Mutations in an antibody Fv designed against an LprI N-terminal domain protein

The target was a lysozyme inhibitor LprI N-terminal domain-containing protein from Alphaproteobacteria.

Target sequence: MRVLAAILTLLISSAAAAQECKTCSMADACTKAYFKATLEAQSATKQAIRDWKQNLDKKASAELSNRGALALQDAMETQVRSELERLKECLAKIR

Starting Fv, numbered sequentially along each chain: VH: QVQLQQSGAELVKPGASVKISCKASGVDFSSSLINWVKQRPGKGLEWIGQIFSSGSLINYNGKFKGKATLTADKSSSTAYMQLSSLSSEDSAVYFCARIDITKSHGAMDYWGQGTSVTVSS VL: DIQMTQTTSSLSASLGDRVTISCRASQDVSNYVNWYQQKPDGTVKLLIYYASNLQSGVPSRFSGSGSGTDYSLTISNLEQEDIATYFCQQNYRLPLTFGGGTKLEIK

Here is the predicted structure of the unmutated complex.
């Protein structure tokens, strides 16, 4: 009785794990695409901020430098907001 | 006077390419995020993409990936858009417009005069 | 993509009138809505940013309002120079998208 119950518990857990792994694989693809796009946006934004600061007049204030950097970050956030919606749509298609 | 000066009208054949320029002469190019917008009669305005003046940040509307290529040249304060493999559907007026990264808003505050592209066989 | 819908494509009004142009987003855009004016000669100018902020140099008879999915541009005391096409635009997500435009004519 205990051995049969243990076998049934293992089989149920294995089947549930197998189904969860298929769903995990599909969800993992969605989240990988999101993180890839977000990391690319962050990398491009970091470079744009470096270019902005390097191009500034030597007499430019720290306030002007930071304002430009924040605006470039805001542009990235607009893009990341779009990627979040794509992630939501991707996950919603998983049955 | 126009703060973003665009290159002149283009009359071209199907399959050709064109490169439209957008020169900043009354605005600071180094603080500019240059956007490109297509206008066809009856189709309204379509956003093509944007490029930061350094060339290091470029975002495209997926509809225009492979059609449009954005570049920027800091030394001439000029942004460019190349349109490839032209067809009649590419006949439109194309605007550049800038977002000033030194302002607290993400709106296009100056627009070029527009460049008419006509694709005819 | 977020669709911006201006149901009224053409609007006719008299000098001195108050005109309201509506814009609906296909989803909540959290006041990330801008308004542009295109004159008959094709020139385009920013009027309103972030739903309700008046751009520098724009006459105070222009105002913007709304929230969520519903936004509007109001022109009080309509003047001859206000003959133009008016576009809303969202900058909440990429791609940036525009309304279809509302052409304003004066009787």
């Amino acid at each position: 009785m205990r051995v049969l119950a243990a076998i049934l518990t293992l089989l149920i857990s294995s089947a549930a794990a197998a189904q969860e792994c298929k769903t995990c694989s599909m969800a993992d693809a969605c989240t990988k695409a999101y993180f890839k796009a977000t990391l690319e946006a962050q990398s491009a934004t970091k470079q744009a901020i470096r270019d902005w600061k390097q191009n500034l007049d030597k007499k430019a204030s720290a306030e002007l430098s930071n304002r430009g950097a924040l605006a470039l970050q805001d542009a990235m956030e607009t893009q990341v907001r779009s990627e979040l919606e794509r992630l939501k749509e991707c996950l919603a298609k998983i049955r | 006077q126009v703060q973003l000066q665009q290159s002149g009208a283009e009359l071209v054949k199907p399959g050709a390419s064109v490169k439209i320029s957008c020169k900043a002469s009354g605005v600071d190019f180094s603080s500019s995020l240059i956007n490109w917008v297509k206008q066809r009669p009856g189709k309204g305005l379509e956003w093509i993409g944007q490029i930061f003046s350094s060339g290091s940040l470029i975002n495209y509307n997926g509809k225009f990936k492979g059609k449009a290529t954005l570049t920027a040249d800091k030394s001439s304060s000029t942004a460019y858009m190349q349109l490839s493999s032209l067809s009649s559907e590419d006949s439109a007026v194309y605007f550049c417009a800038r977002i000033d990264i030194t302002k607290s808003h993400g709106a296009m505050d100056y627009w070029g005069q527009g460049t008419s592209v006509t694709v005819s066989s | 993509d977020i669709q911006m819908t201006q149901t009224t494509s053409s609007l006719s009004a008299s000098l001195g009138d108050r005109v309201t142009i509506s814009c609906r987003a296909s989803q909540d855009v959290s006041n990330y809505v801008n308004w542009y004016q295109q004159k008959p000669d094709g020139t385009v100018k920013l009027l309103i940013y972030y739903a309700s902020n008046l751009q520098s140099g724009v006459p105070s008879r222009f105002s913007g309002s709304g929230s969520g999915t519903d936004y509007s541009l109001t022109i009080s005391n309509l003047e001859q120079e206000d003959i133009a096409t008016y576009f809303c635009q969202q900058n909440y997500r990429l791609p940036l998208t525009f309304g279809g435009g509302t052409k304003l004519e004066i009787k």

All structures and binding outcomes here were computed, not measured.

Step 1. Heavy I101F replaced a CDR-H3 isoleucine that lay against target Trp52, Gly68, Ala71 and Leu72. The variant was predicted to be a far worse binder than the baseline, still the starting design, and was dropped. No reliable pose emerged. A rigid phenyl ring was probably too large for this hydrophobic patch.

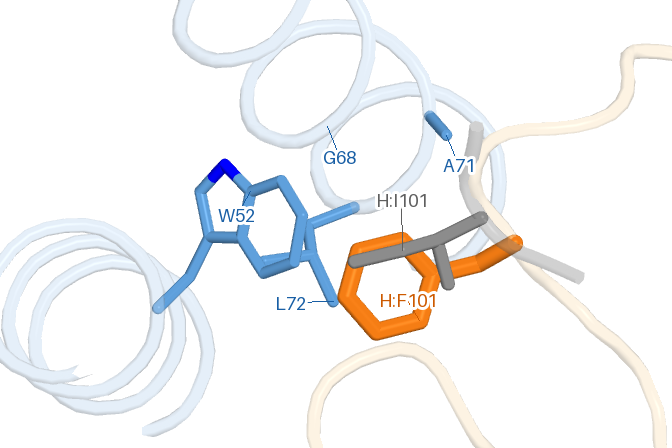
Heavy I101F beside target Trp52, Gly68, Ala71 and Leu72, with the old side chain gray, the new one orange and target residues blue. Throughout, dashed lines are the polar contacts of just the one model drawn; the text follows the consensus of the predictions, so the two can differ.

Step 2. Heavy S56E came with light N91W. The serine touched target Gln47 and hydrogen-bonded to Asp51 and the Ala48 backbone, while the asparagine only grazed target Thr78 and Arg81. With both mutations, modelled binding was far weaker, and they were discarded. The complex could not be placed confidently. Glutamate might have repelled target Asp51, or tryptophan might have crowded the interface, but the effects could not be separated.

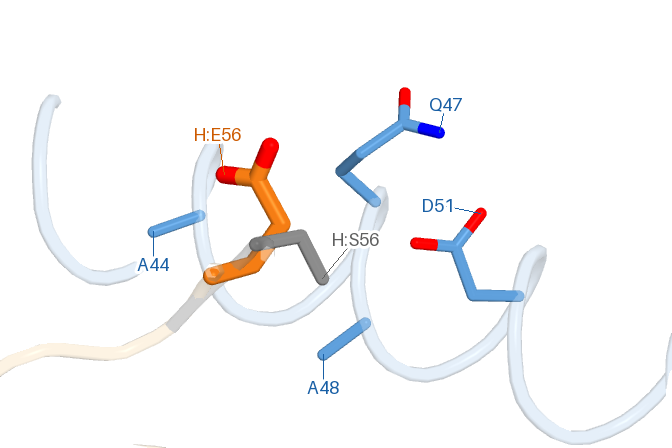
Heavy S56E with target Ala44, Gln47, Ala48 and Asp51.

Step 3. Light Y92H changed a CDR-L3 tyrosine that rested on target Arg81 and hydrogen-bonded to it through its own backbone. The predicted interaction roughly matched the baseline's, so tyrosine stayed. Histidine kept the backbone bond but not the packing, while light Arg93 lost its packing on target Ser82 and Glu85 and sat near the like-charged Arg81. The smaller ring apparently sufficed to hold the backbone in place.

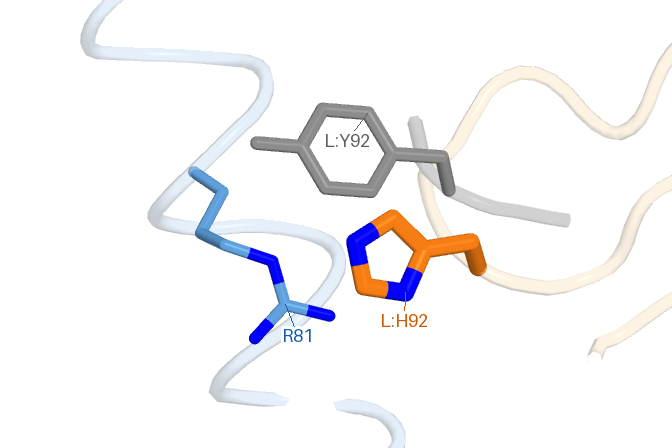
Light Y92H with target Arg81.

Step 4. Heavy I101R put a charged side chain in place of the isoleucine on target Trp52, Gly68, Ala71 and Leu72. Next to the baseline, the variant was predicted to bind worse, and it was set aside. The pose shifted, with the arginine now against target Asp74. Heavy Asp28 formed a salt bridge with target Arg67, which heavy Ser31 also touched, and heavy Leu33 reached target Ala75. However, CDR-H2 lost contacts with target Ala48 and Asp51. Arginine, like phenylalanine, seemed a poor fit for the isoleucine's site.

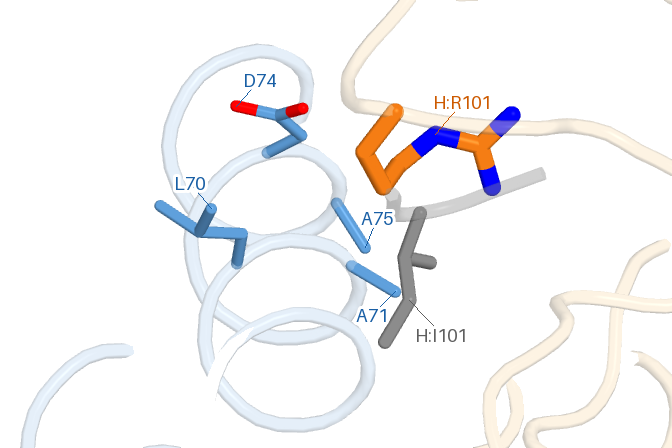
Heavy I101R with target Leu70, Ala71, Asp74 and Ala75, the old binder superposed on the new pose.

Step 5. Heavy L33F and heavy L57I were made together. The first leucine had no consistent target contact, and the second touched target Ala44. The variant was a better predicted binder and became the baseline. Heavy Phe33 reached target Leu72 and Ala75, and heavy Ile57 covered target Ala44, Thr45 and Ala48. Heavy Ser56 gained packing on target Ala48 but lost its bond to Asp51. Fuller nonpolar coverage of the helices plausibly helped, though neither mutation could be credited alone.

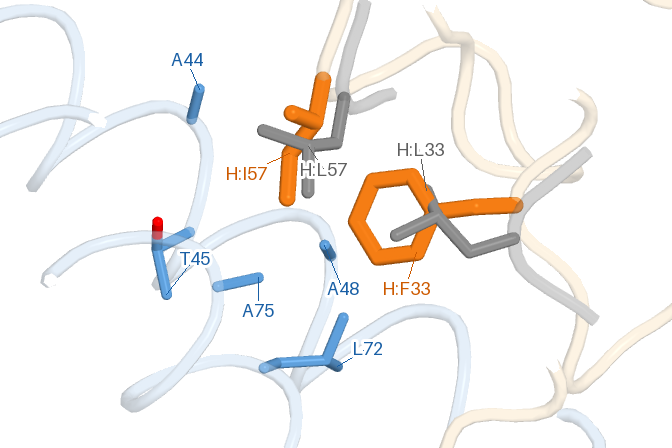
Heavy L33F and L57I with target Ala44, Thr45, Ala48, Leu72 and Ala75.

Step 6. Light L94N replaced a leucine that lay on target Thr78 and Gln79, its backbone hydrogen-bonded to target Ser82. The binder was predicted to hold the target more tightly, and this became the baseline. Asparagine kept those contacts, adding a hydrogen bond to Gln79 and a backbone-to-backbone bond with Thr78. Heavy Asn59 lost its own bond to Gln79, while heavy Ile101 settled against target Ala71. A small amide probably suited this polar stretch better than leucine.

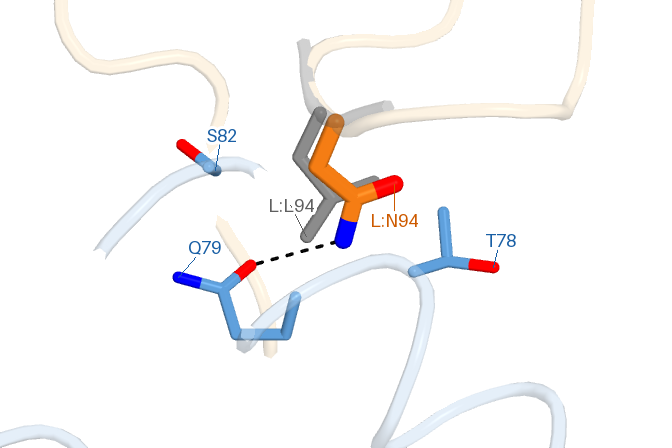
Light L94N with target Thr78, Gln79 and Ser82.

Step 7. Light R93N removed an arginine that lay along target Arg81, Ser82 and Glu85 and formed a salt bridge with the glutamate. The computed interaction was about as strong as the baseline's, and arginine was retained. Asparagine hydrogen-bonded to target Arg81 instead, while light Asn94 lost its backbone bonds and heavy Ile101 its contact with target Ala71. The new bond may have offset these losses, and the salt bridge looked dispensable.

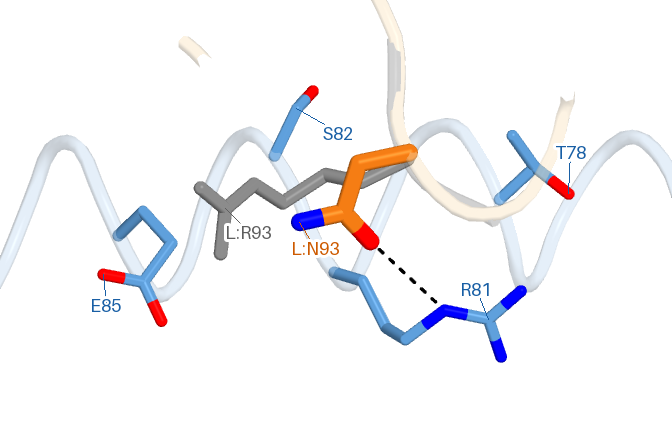
Light R93N with target Thr78, Arg81, Ser82 and Glu85.

Step 8. Heavy S31G removed a CDR-H1 side chain that leaned on target Trp52. The variant was predicted to bind about equally well and was not adopted. Glycine only brushed the tryptophan, suggesting that the serine's contact contributed little.

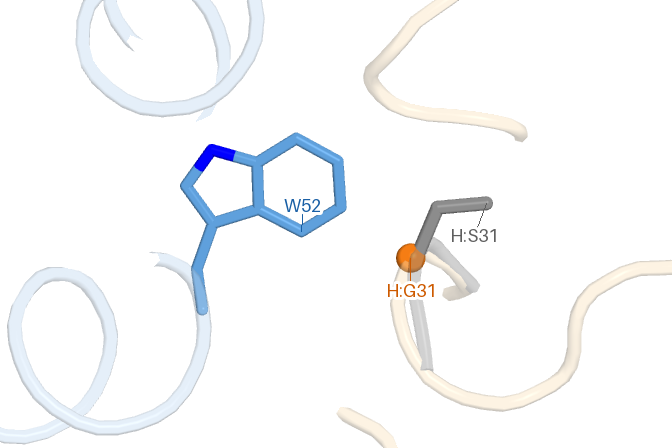
Heavy S31G with target Trp52.

Step 9. Heavy I101L exchanged the isoleucine on target Trp52, Gly68, Ala71 and Leu72 for its isomer. The variant was a far worse predicted binder than the baseline and was rejected. It gave no dependable pose. Since leucine has the same size and similar hydrophobicity, the failure of all three replacements pointed to shape: the site seemed to need isoleucine's beta-branched side chain.

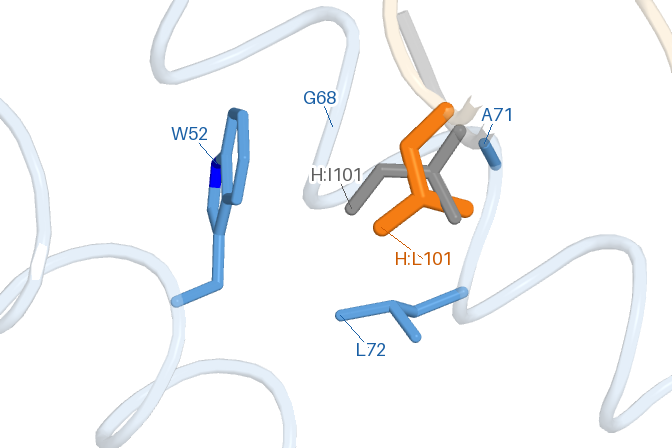
Heavy I101L with target Trp52, Gly68, Ala71 and Leu72.

Step 10. Heavy S30A was paired with light N94D. The serine skimmed target Trp52 and Asn55, whereas the asparagine made hydrogen bonds with target Thr78, Gln79 and Ser82. With these mutations, predicted binding fell sharply, and neither was kept. No convincing pose was found. Aspartate was the likelier cause, since it lacks the amide donor and would bring a charge into a close polar contact, but it was not tested alone.

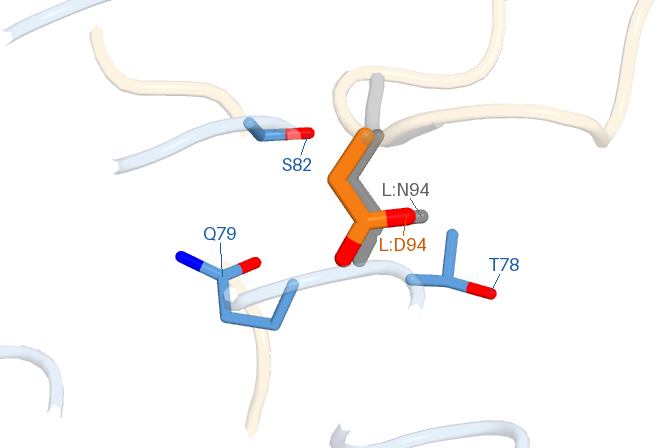
Light N94D with target Thr78, Gln79 and Ser82.

Step 11. Light Y92Q replaced the tyrosine that lay on target Arg81 and bonded to it through the backbone. The modelled interaction was far weaker than the baseline's, so the mutation was dropped. Glutamine made only glancing contact with target Thr78 and Arg81. The backbone bond to Arg81 disappeared, as did the one from light Asn94 to Thr78. Given that histidine was tolerated, a ring here may have helped position CDR-L3.

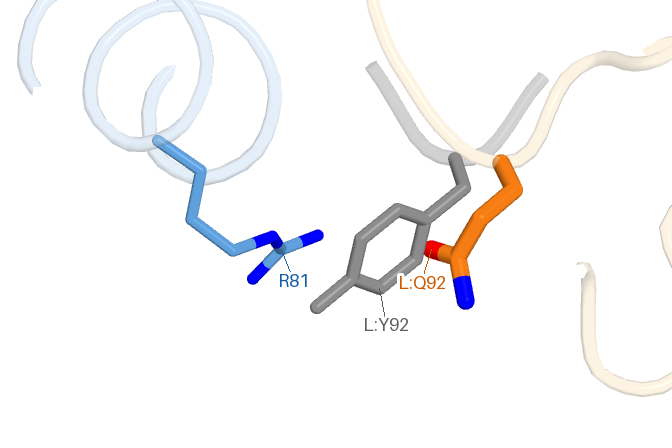
Light Y92Q with target Arg81.

Step 12. Light Y32K changed a CDR-L1 tyrosine that had no persistent contact with the target. The variant was predicted to bind better and became the baseline. The lysine sat near target Arg81, a like-charge pairing that would ordinarily be unfavorable, so the contacts did not explain the gain.

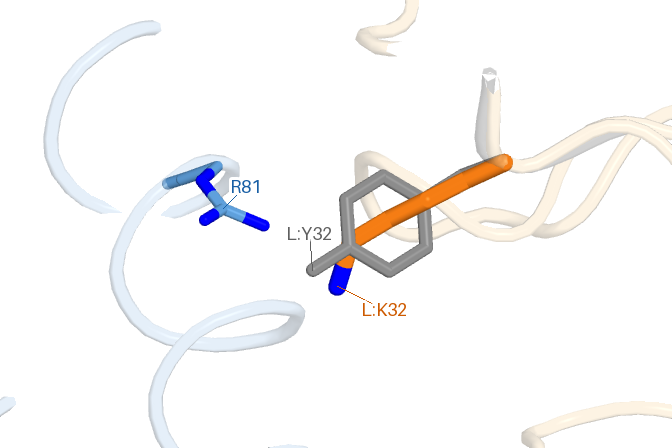
Light Y32K with target Arg81.

Step 13. Light L96N altered a leucine that just reached target Thr78. The variant was about as good a predicted binder as the baseline, which stood. Asparagine made no lasting target contact, and light Asn94 lost its packing on target Gln79. The position appeared peripheral.

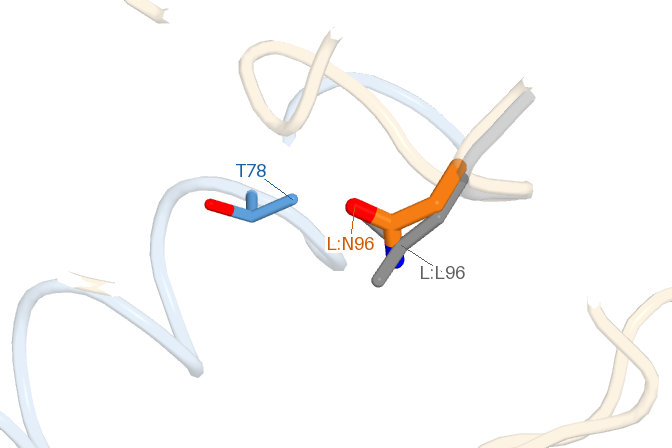
Light L96N with target Thr78.

Step 14. Heavy F33L and heavy S56A came together. The phenylalanine lay on target Leu72 and Ala75, and the serine touched target Gln47 and Ala48, bonding to the latter's backbone. The binder was predicted to hold about as tightly as before, and the pair was not carried forward. Leucine scarcely reached Ala75, while alanine kept the packing without the hydrogen bond. Unless the effects cancelled, neither the ring nor the hydroxyl was essential.

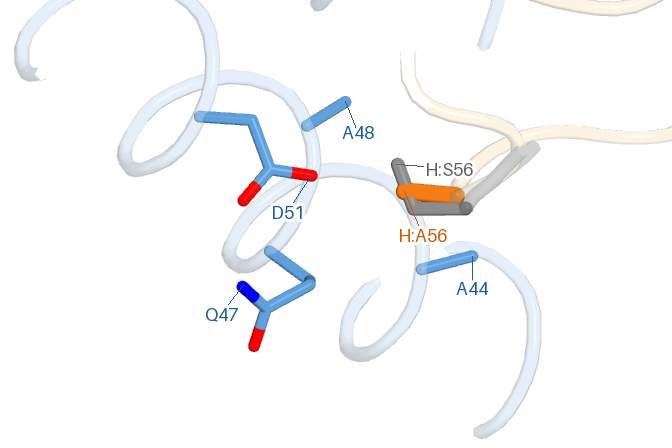
Heavy S56A with target Ala44, Gln47, Ala48 and Asp51.

Step 15. Heavy I57L restored the original leucine where isoleucine covered target Ala44, Thr45 and Ala48. The computed interaction was comparable to the baseline's, so isoleucine stayed. Leucine touched Ala44 and Ala48, and heavy Ser56 traded its packing on Ala48 for the earlier bond to target Asp51. The two arrangements seemed roughly equivalent. Together with step 14, this left the source of the gain in step 5 unresolved.

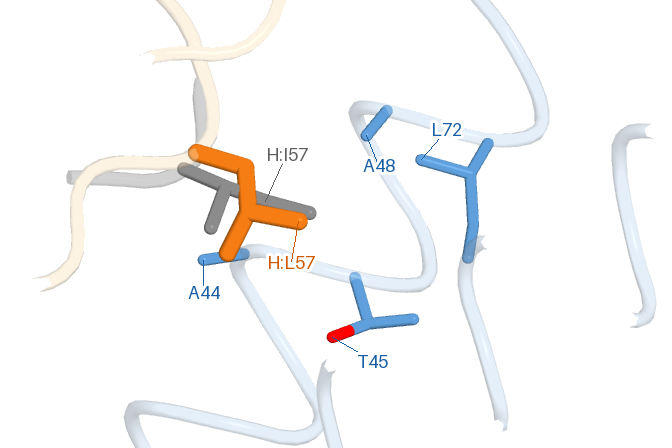
Heavy I57L with target Ala44, Thr45, Ala48 and Leu72.

The best design was the baseline from step 12, carrying heavy L33F and L57I with light Y32K and L94N. It had a confidently modelled interface and was predicted to bind far better than the starting Fv.

Final Fv: VH: QVQLQQSGAELVKPGASVKISCKASGVDFSSSFINWVKQRPGKGLEWIGQIFSSGSIINYNGKFKGKATLTADKSSSTAYMQLSSLSSEDSAVYFCARIDITKSHGAMDYWGQGTSVTVSS VL: DIQMTQTTSSLSASLGDRVTISCRASQDVSNKVNWYQQKPDGTVKLLIYYASNLQSGVPSRFSGSGSGTDYSLTISNLEQEDIATYFCQQNYRNPLTFGGGTKLEIK

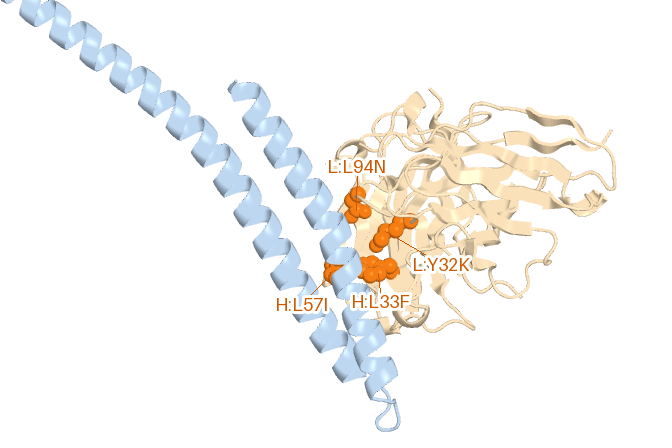
The final complex, with the target pale blue, the binder pale orange and side chains that differ from the start as orange spheres.

The predictions favored a close hydrophobic fit from the heavy chain and hydrogen bonding from CDR-L3. Heavy position 101 needed isoleucine against target Trp52, Gly68, Ala71 and Leu72. Nonpolar side chains at heavy 33, 52 and 57 covered the neighboring helical surface, with some latitude at 33 and 57. Small residues at heavy 54 and 56 sat beside target Asp51 and Ala48. On the light chain, the models preferred a ring at 92 beside target Arg81 and asparagine at 94 against target Thr78, Gln79 and Ser82. They also favored lysine over tyrosine at light 32, for unclear reasons. Heavy 31 and light 93 and 96 tolerated the changes tried.

The predictions argued against phenylalanine, arginine or even leucine at heavy 101, and against glutamine at light 92. Acidic residues at heavy 56 or light 94, and tryptophan at light 91, also looked risky, although each was tried only alongside another mutation.